Nanobody replacements against a YgiT-type zinc finger protein

The target was a YgiT-type zinc finger protein from Bacillota, or possibly one domain of it. Its binding site comprised strands, an adjoining loop and one face of a helix.

Target sequence: MFIPKCKKCGGKVIFAYTNIEIETNGVLKTVTNTPAKKCSNCGHIIVDDITMEKAKQYANDYPANTIDYEMCEAEEVAVIQTLLL

Starting nanobody: EVQLVESGGGLVQPGGSLRLSCAASGFTFSDYFMSWVRQAPGKGLEWIGRIYIDGRTNYNPSLKSLVTISRDNSKNTLYLQMNSLRAEDTATYYCARADYVIRTEDGSITDDIDYWGQGTTVTVSS

All structures and binding effects described here were computed, not measured in a laboratory. Numbering is sequential along each chain and follows no antibody scheme.

In the starting model, the nanobody's CDR3 ran alongside a target strand, with Val101 and Arg103 pairing backbone to backbone with target Glu23 and Glu21. CDR1 and CDR2 met the target from Glu23 to Asn25. Each round began from the best design so far, the incumbent.

Round 1 combined Phe33 to Ile, Tyr52 to Lys and Ile102 to Val, and the variant was predicted to preserve affinity. Ile33 touched target Glu23 but no longer Thr24, while Val102 stayed against target Met52. Lys52 formed a salt bridge with Glu23 as binder Arg56 lost its own, perhaps an even exchange. The incumbent stayed.

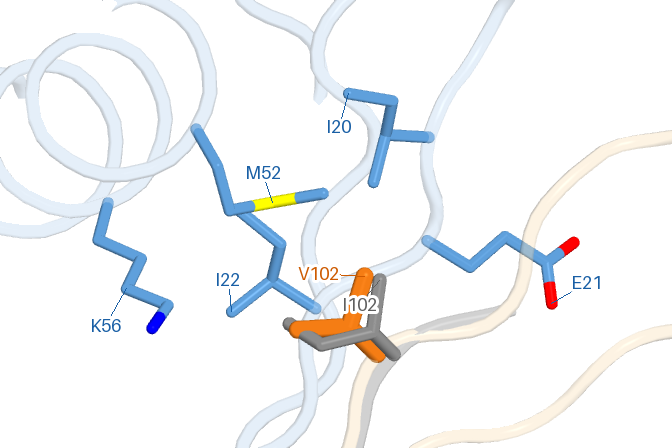
Ile102 to Val near target Met52 and Lys56, with the old side chain gray, the new one orange and target residues blue. Each close-up shows one of several predicted models, with close polar atoms joined by dashes; the text counts only contacts that most of the models share.

In round 2, Ile102 to Val alone made for a worse predicted binder. Valine still reached target Met52, and binder Arg103 even gained a salt bridge to target Glu21. The shorter side chain may have covered the methionine less well in this setting, though the contacts gave no clear explanation.

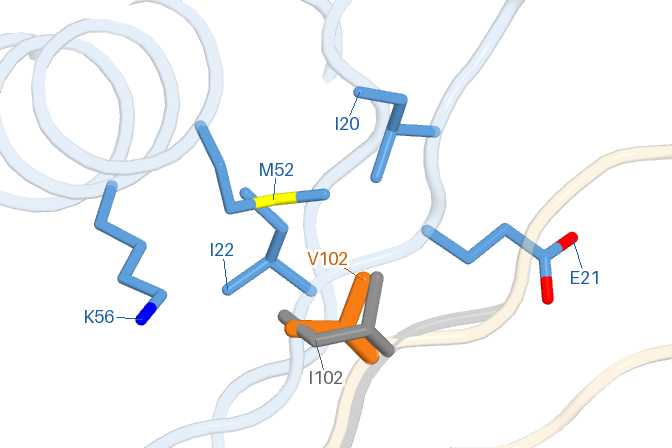
Ile102 to Val beside target Ile20, Glu21, Ile22, Met52 and Lys56.

Asp112 to Tyr, in round 3, was predicted to be highly detrimental to binding. The CDR3 aspartate had formed a salt bridge with Lys56 on the target helix, and the variant could not be placed reliably on the target. Losing the charge pair, adding a bulky ring, or both could have been responsible.

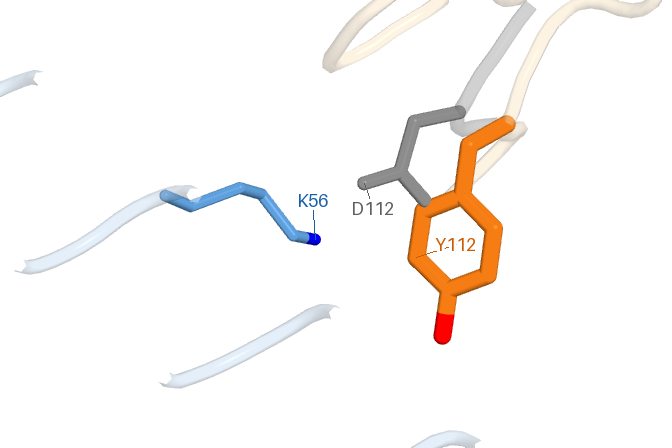
Asp112 to Tyr near target Lys56, with the variant laid onto the earlier design's pose.

Round 4 applied Phe33 to Ile alone and yielded a tighter binder in the prediction. The CDR1 ring had rested on target Glu23 and Thr24, whereas isoleucine met only Glu23. Binder Arg103 gained a salt bridge to target Glu21, and binder Ile53 left target Asn25, so the benefit may have come from a resettling of the interface. This design became the incumbent.

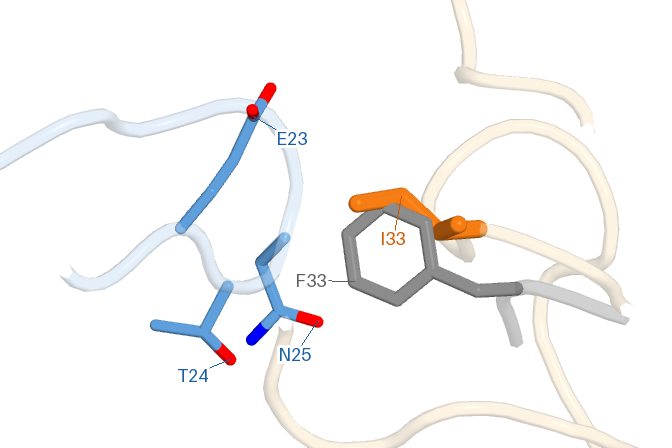
Phe33 to Ile beside target Glu23, Thr24 and Asn25.

The round 5 variant, Ile53 to Arg, was computed to lower affinity. Isoleucine had lain against Gly26 in the target loop, while arginine met Asn25 and made a backbone hydrogen bond there. Binder Tyr52 and Ile102 also gained contacts, but Ile33 lost target Glu23, and Arg103 switched its salt bridge from target Glu21 to Glu23. The new contacts apparently did not repay the rearrangement.

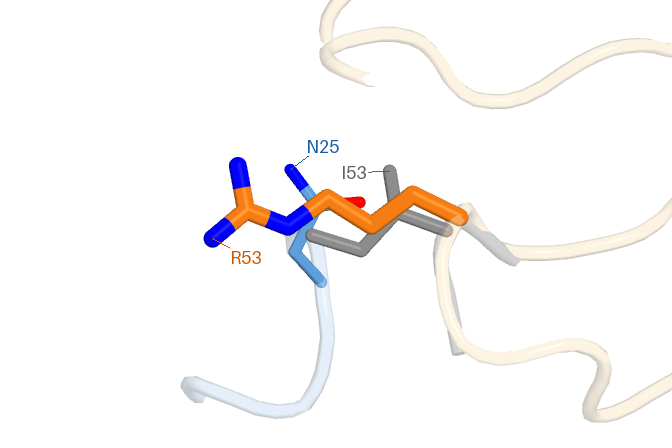
Ile53 to Arg near target Asn25, with the old binder laid onto the new pose.

In round 6, Tyr52 to Thr, Tyr100 to Leu and Glu105 to Asp made for a far worse predicted binder, with no dependable pose. Tyr52 had leaned on target Glu23. Tyr100 had covered target Ile22, Thr24 and Lys56 and hydrogen-bonded to Asn60, and Glu105 had hydrogen-bonded to target Thr18 and Asn19. All three side chains lost reach, and none could be blamed individually.

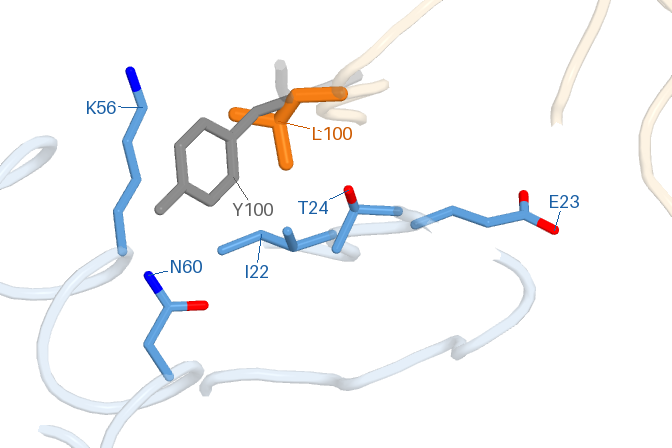
Tyr100 to Leu among target Ile22, Thr24, Lys56 and Asn60.

Tyr100 to Thr, alone in round 7, was expected to be severely detrimental relative to the incumbent. Again no reliable complex emerged. The tyrosine had spanned the gap between the target's strand and helix, and a short, branched threonine presumably could neither fill that space nor carry its hydroxyl as far as target Asn60.

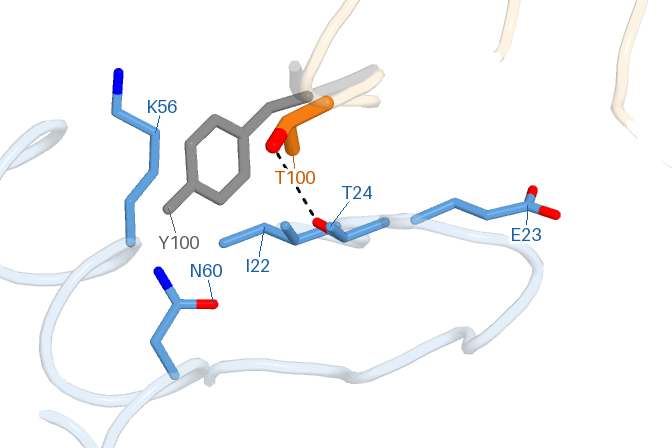
Tyr100 to Thr among target Ile22, Thr24, Lys56 and Asn60.

Round 8 brought Ile53 to Val, Ala98 to Ile and Asp99 to Gln, which together yielded tighter modelled binding. Val53 still lay on target Gly26, Gln99 kept the backbone hydrogen bond to target Thr24, and position 98 had no lasting target contact before or after. The contacts did not explain the gain, but all three replacements passed into the new incumbent.

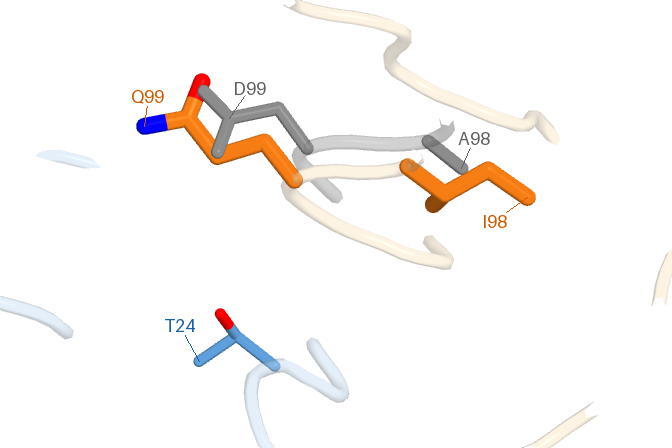
Asp99 to Gln and Ala98 to Ile, shown with target Thr24.

In round 9, Tyr100 to Gln was predicted to lower affinity. Glutamine still lay against target Ile22, Thr24 and Lys56, but it gave up Asn60 and hydrogen-bonded to Thr24, while binder Gln99 lost its backbone bond to that threonine. Its length probably preserved a pose where threonine could not, without matching tyrosine's broad ring and reach.

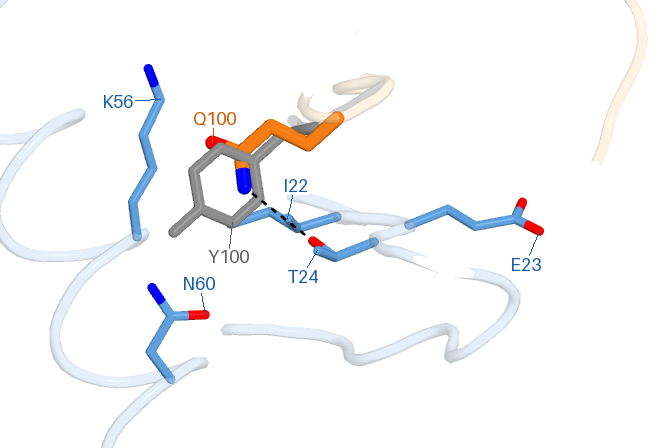
Tyr100 to Gln among target Ile22, Thr24, Lys56 and Asn60.

Tyr32 to Thr, Tyr52 to Phe and Val101 to Ile, in round 10, made for a worse binder by computation. Ile101 kept the backbone pairing with target Glu23, but Thr32 lost a glancing contact with target Asn25. Phe52 only grazed Glu23, and binder Ile33 and Arg56 both let go of it. Loosening this cluster around the glutamate was a plausible cause, though no replacement was isolated.

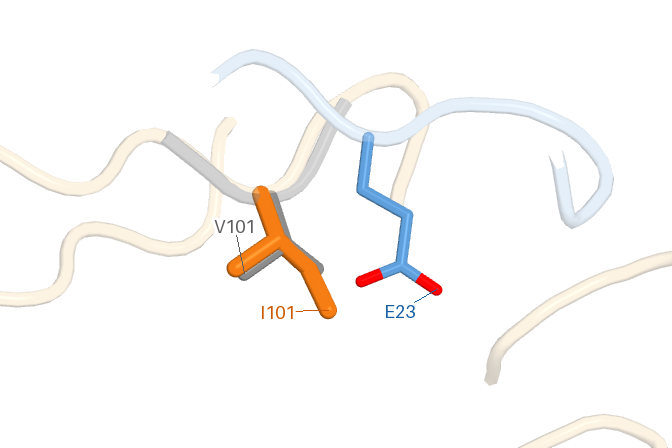
Val101 to Ile beside target Glu23.

Round 11 returned to Ile102 to Val, now predicted to be neutral for binding, and the incumbent stayed. Isoleucine had touched target Met52 and Lys56, and valine kept only Met52. Set beside round 2, this suggested that the cost of the smaller side chain depended on the rest of the binder.

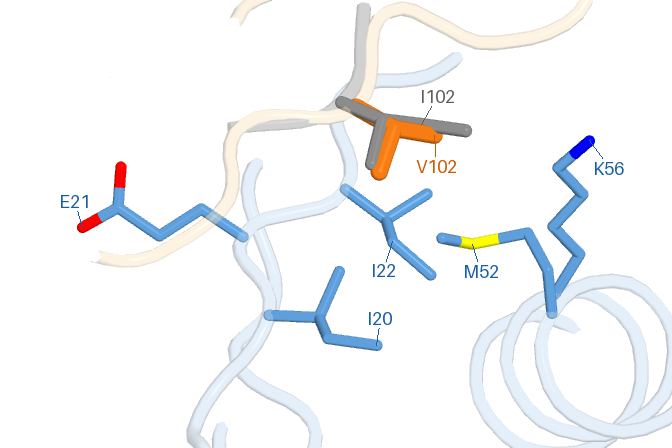
Ile102 to Val near target Ile22, Met52 and Lys56.

Gln99 to Ile, applied in round 12, yielded predicted binding about equal to the incumbent's and was not kept. The backbone hydrogen bond to target Thr24 survived the change from a polar to a hydrophobic side chain, as suited a contact made through the main chain.

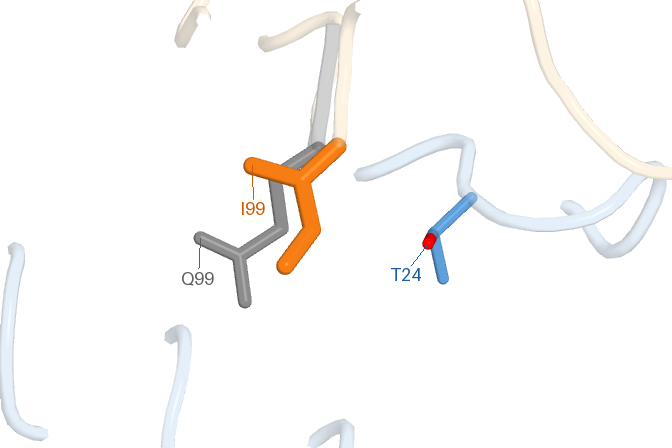
Gln99 to Ile beside target Thr24.

The round 13 variant carried Ile33 to Arg, Tyr100 to Ser and Val101 to Lys, and its computed affinity fell sharply. No trustworthy pose remained. Ile33 and Val101 had both met target Glu23, and placing positive charges there did not rescue the design. Losing the Tyr100 ring might have sufficed, judging from round 7, but the effects could not be separated.

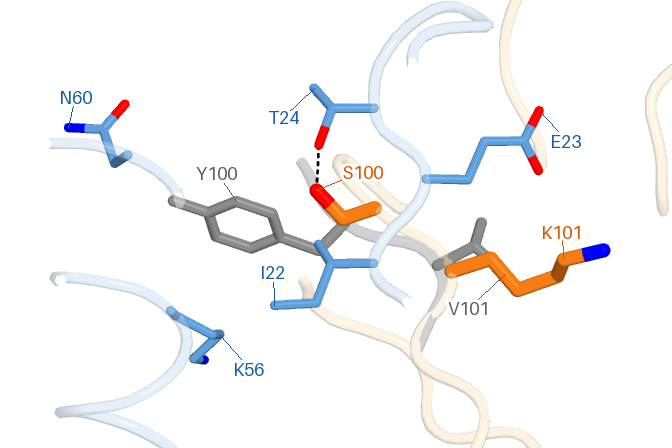
Tyr100 to Ser and Val101 to Lys near target Ile22, Glu23, Thr24, Lys56 and Asn60.

In round 14, Asn58 to Asp made for a better predicted binder and joined the incumbent. Neither residue at this CDR2 position held a steady contact with the target, so the interface offered no direct explanation. The added negative charge might have acted at a distance or influenced the binder's own loop.

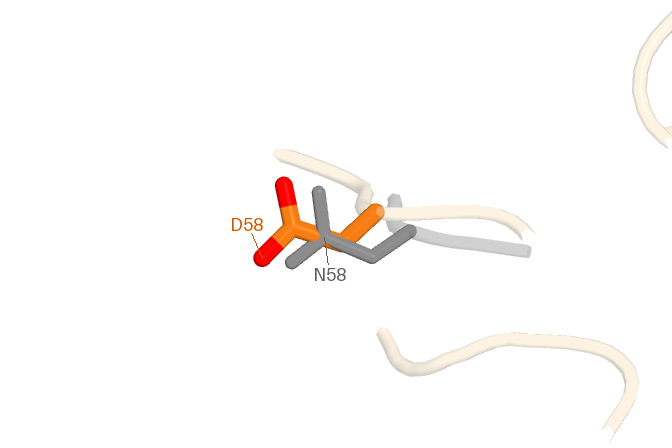
Asn58 to Asp, with no target residue close enough to be drawn.

Val101 to Pro, in round 15, was expected to be very harmful to binding, and the variant had no convincing placement. Valine had paired its backbone with that of target Glu23. Proline lacks an amide hydrogen and restricts the main chain, so it probably broke the strand pairing that isoleucine had retained in round 10.

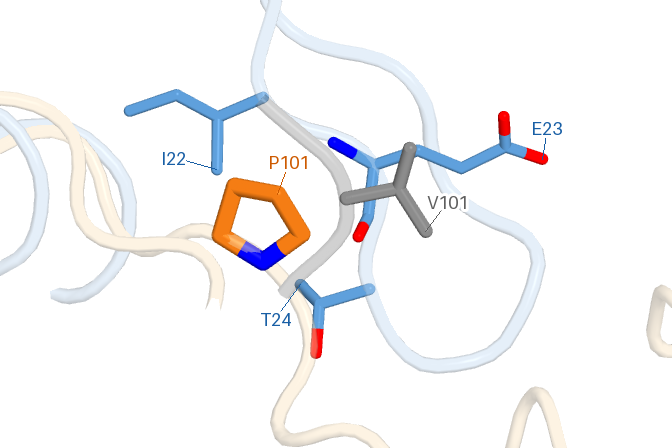
Val101 to Pro near target Ile22, Glu23 and Thr24, with the variant laid onto the earlier design's pose.

Round 16 applied Asp31 to Ser, Val53 to Thr and Asp58 to Asn, yielding a looser binder in the model. Position 31 still brushed target Asn25 and Gly26, the more polar Thr53 kept only a faint contact with Gly26, and position 58 remained out of steady contact. Undoing the round 14 gain probably contributed, perhaps along with poorer packing on the target loop.

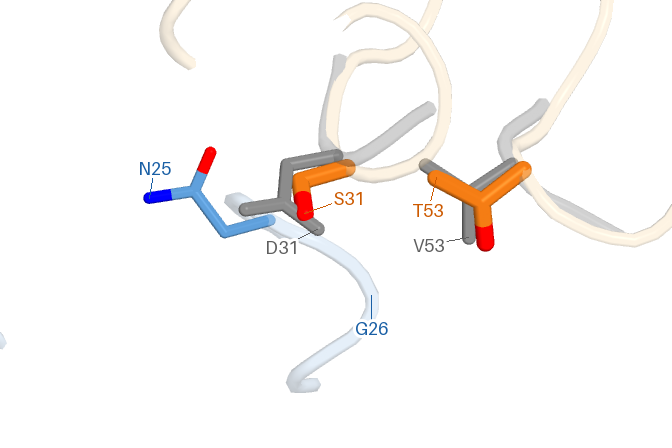
Asp31 to Ser and Val53 to Thr beside target Asn25 and Gly26.

The reversion Ile33 to Phe, in round 17, was predicted to preserve affinity, and Ile33 stayed. The ring reached target Thr24 and Asn25 as well as Glu23, and binder Val53 gained Asn25. However, binder Tyr52 left Glu23, and Tyr100 lost its hydrogen bond to target Asn60. These changes may have cancelled out, and isoleucine's earlier advantage appeared to depend on its surroundings.

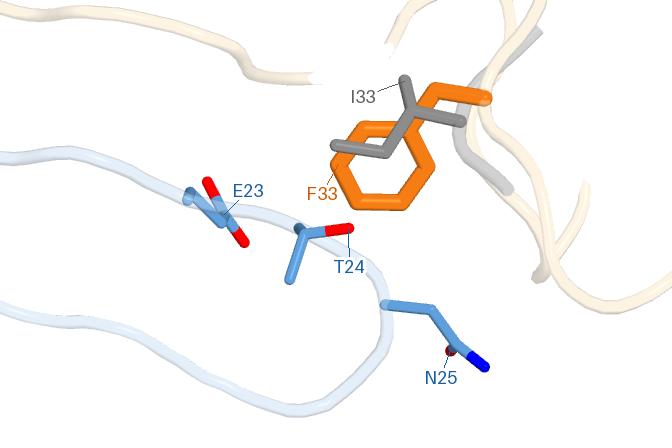
Ile33 to Phe beside target Glu23, Thr24 and Asn25.

In round 18, Asp31 to Asn made for essentially unchanged predicted binding and was not adopted. Both residues only skimmed target Asn25 and Gly26, so the charge at this edge of the interface seemed to matter little.

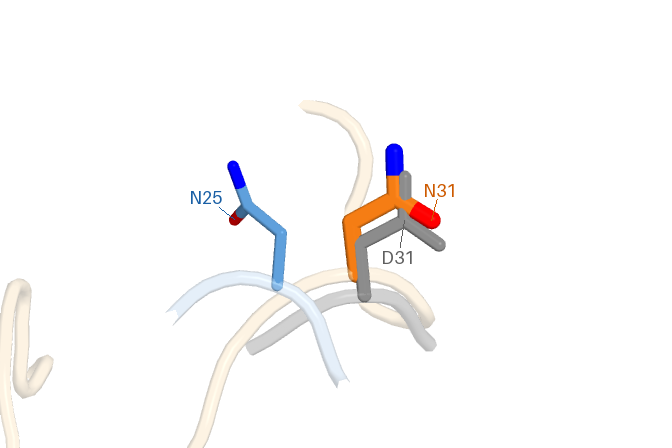
Asp31 to Asn near target Asn25.

Ile33 to Ala, Gln99 to Asp and Ile109 to Val, in round 19, were together computed to be neutral, leaving the incumbent in place. Ala33 lost touch with target Glu23, Asp99 kept the backbone bond to target Thr24, and position 109 had no persistent target contact either way. Binder Asp31 gained a backbone hydrogen bond to target Asn25, possibly offsetting the lost packing.

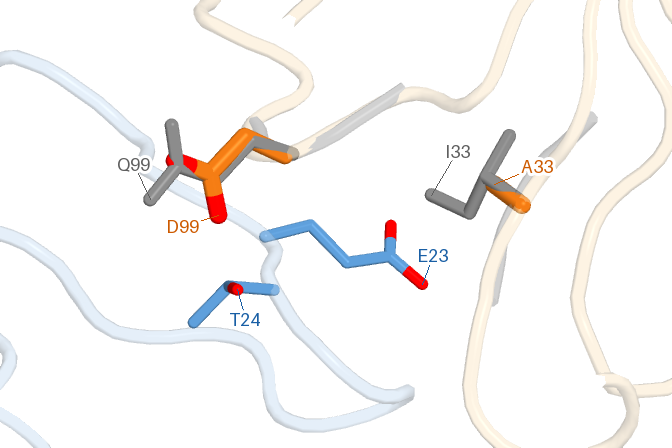
Gln99 to Asp and Ile33 to Ala near target Glu23 and Thr24.

The best design overall came from round 14 and was predicted to bind far better than the start, with a confidently modelled interface. It carried Phe33 to Ile, Ile53 to Val, Asn58 to Asp, Ala98 to Ile and Asp99 to Gln.

Final nanobody: EVQLVESGGGLVQPGGSLRLSCAASGFTFSDYIMSWVRQAPGKGLEWIGRIYVDGRTDYNPSLKSLVTISRDNSKNTLYLQMNSLRAEDTATYYCARIQYVIRTEDGSITDDIDYWGQGTTVTVSS

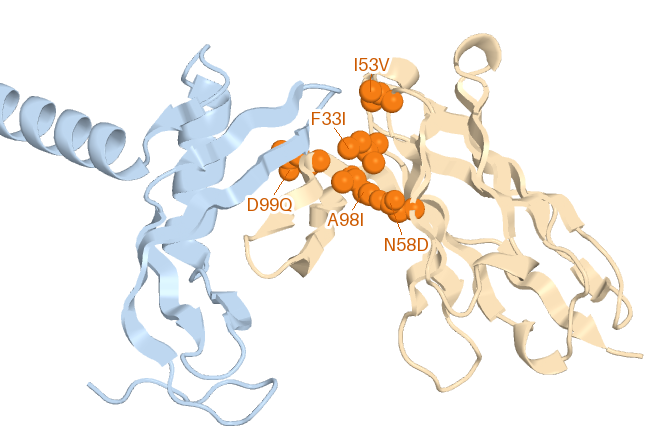
The whole final complex, with the target pale blue, the binder pale orange and side chains that differ from the start as orange spheres.

The predictions favored a CDR3 that paired with the target strand through the backbones of positions 101 and 103, with tyrosine at 100 bridging strand and helix and aspartate at 112 facing target Lys56. At 102, isoleucine was a safer hydrophobic partner for target Met52 than valine. The best model also kept binder Glu105 bonded to target Thr18 and Asn19, Thr104 on target Ile45, and Asp106 at target His44 and Ile45, although none of these was tested alone.

Around that core, the predictions favored keeping binder Tyr52 and Arg56 on target Glu23, a compact hydrophobic residue at 53 against target Gly26, and aspartate at 58. Positions 31, 33 and 99 allowed some variety. The replacements to avoid were proline at 101, smaller non-aromatic residues at 100, tyrosine at 112 and arginine at 53. The predicted gains came from adjusting the surroundings while the central CDR3 contacts stayed intact.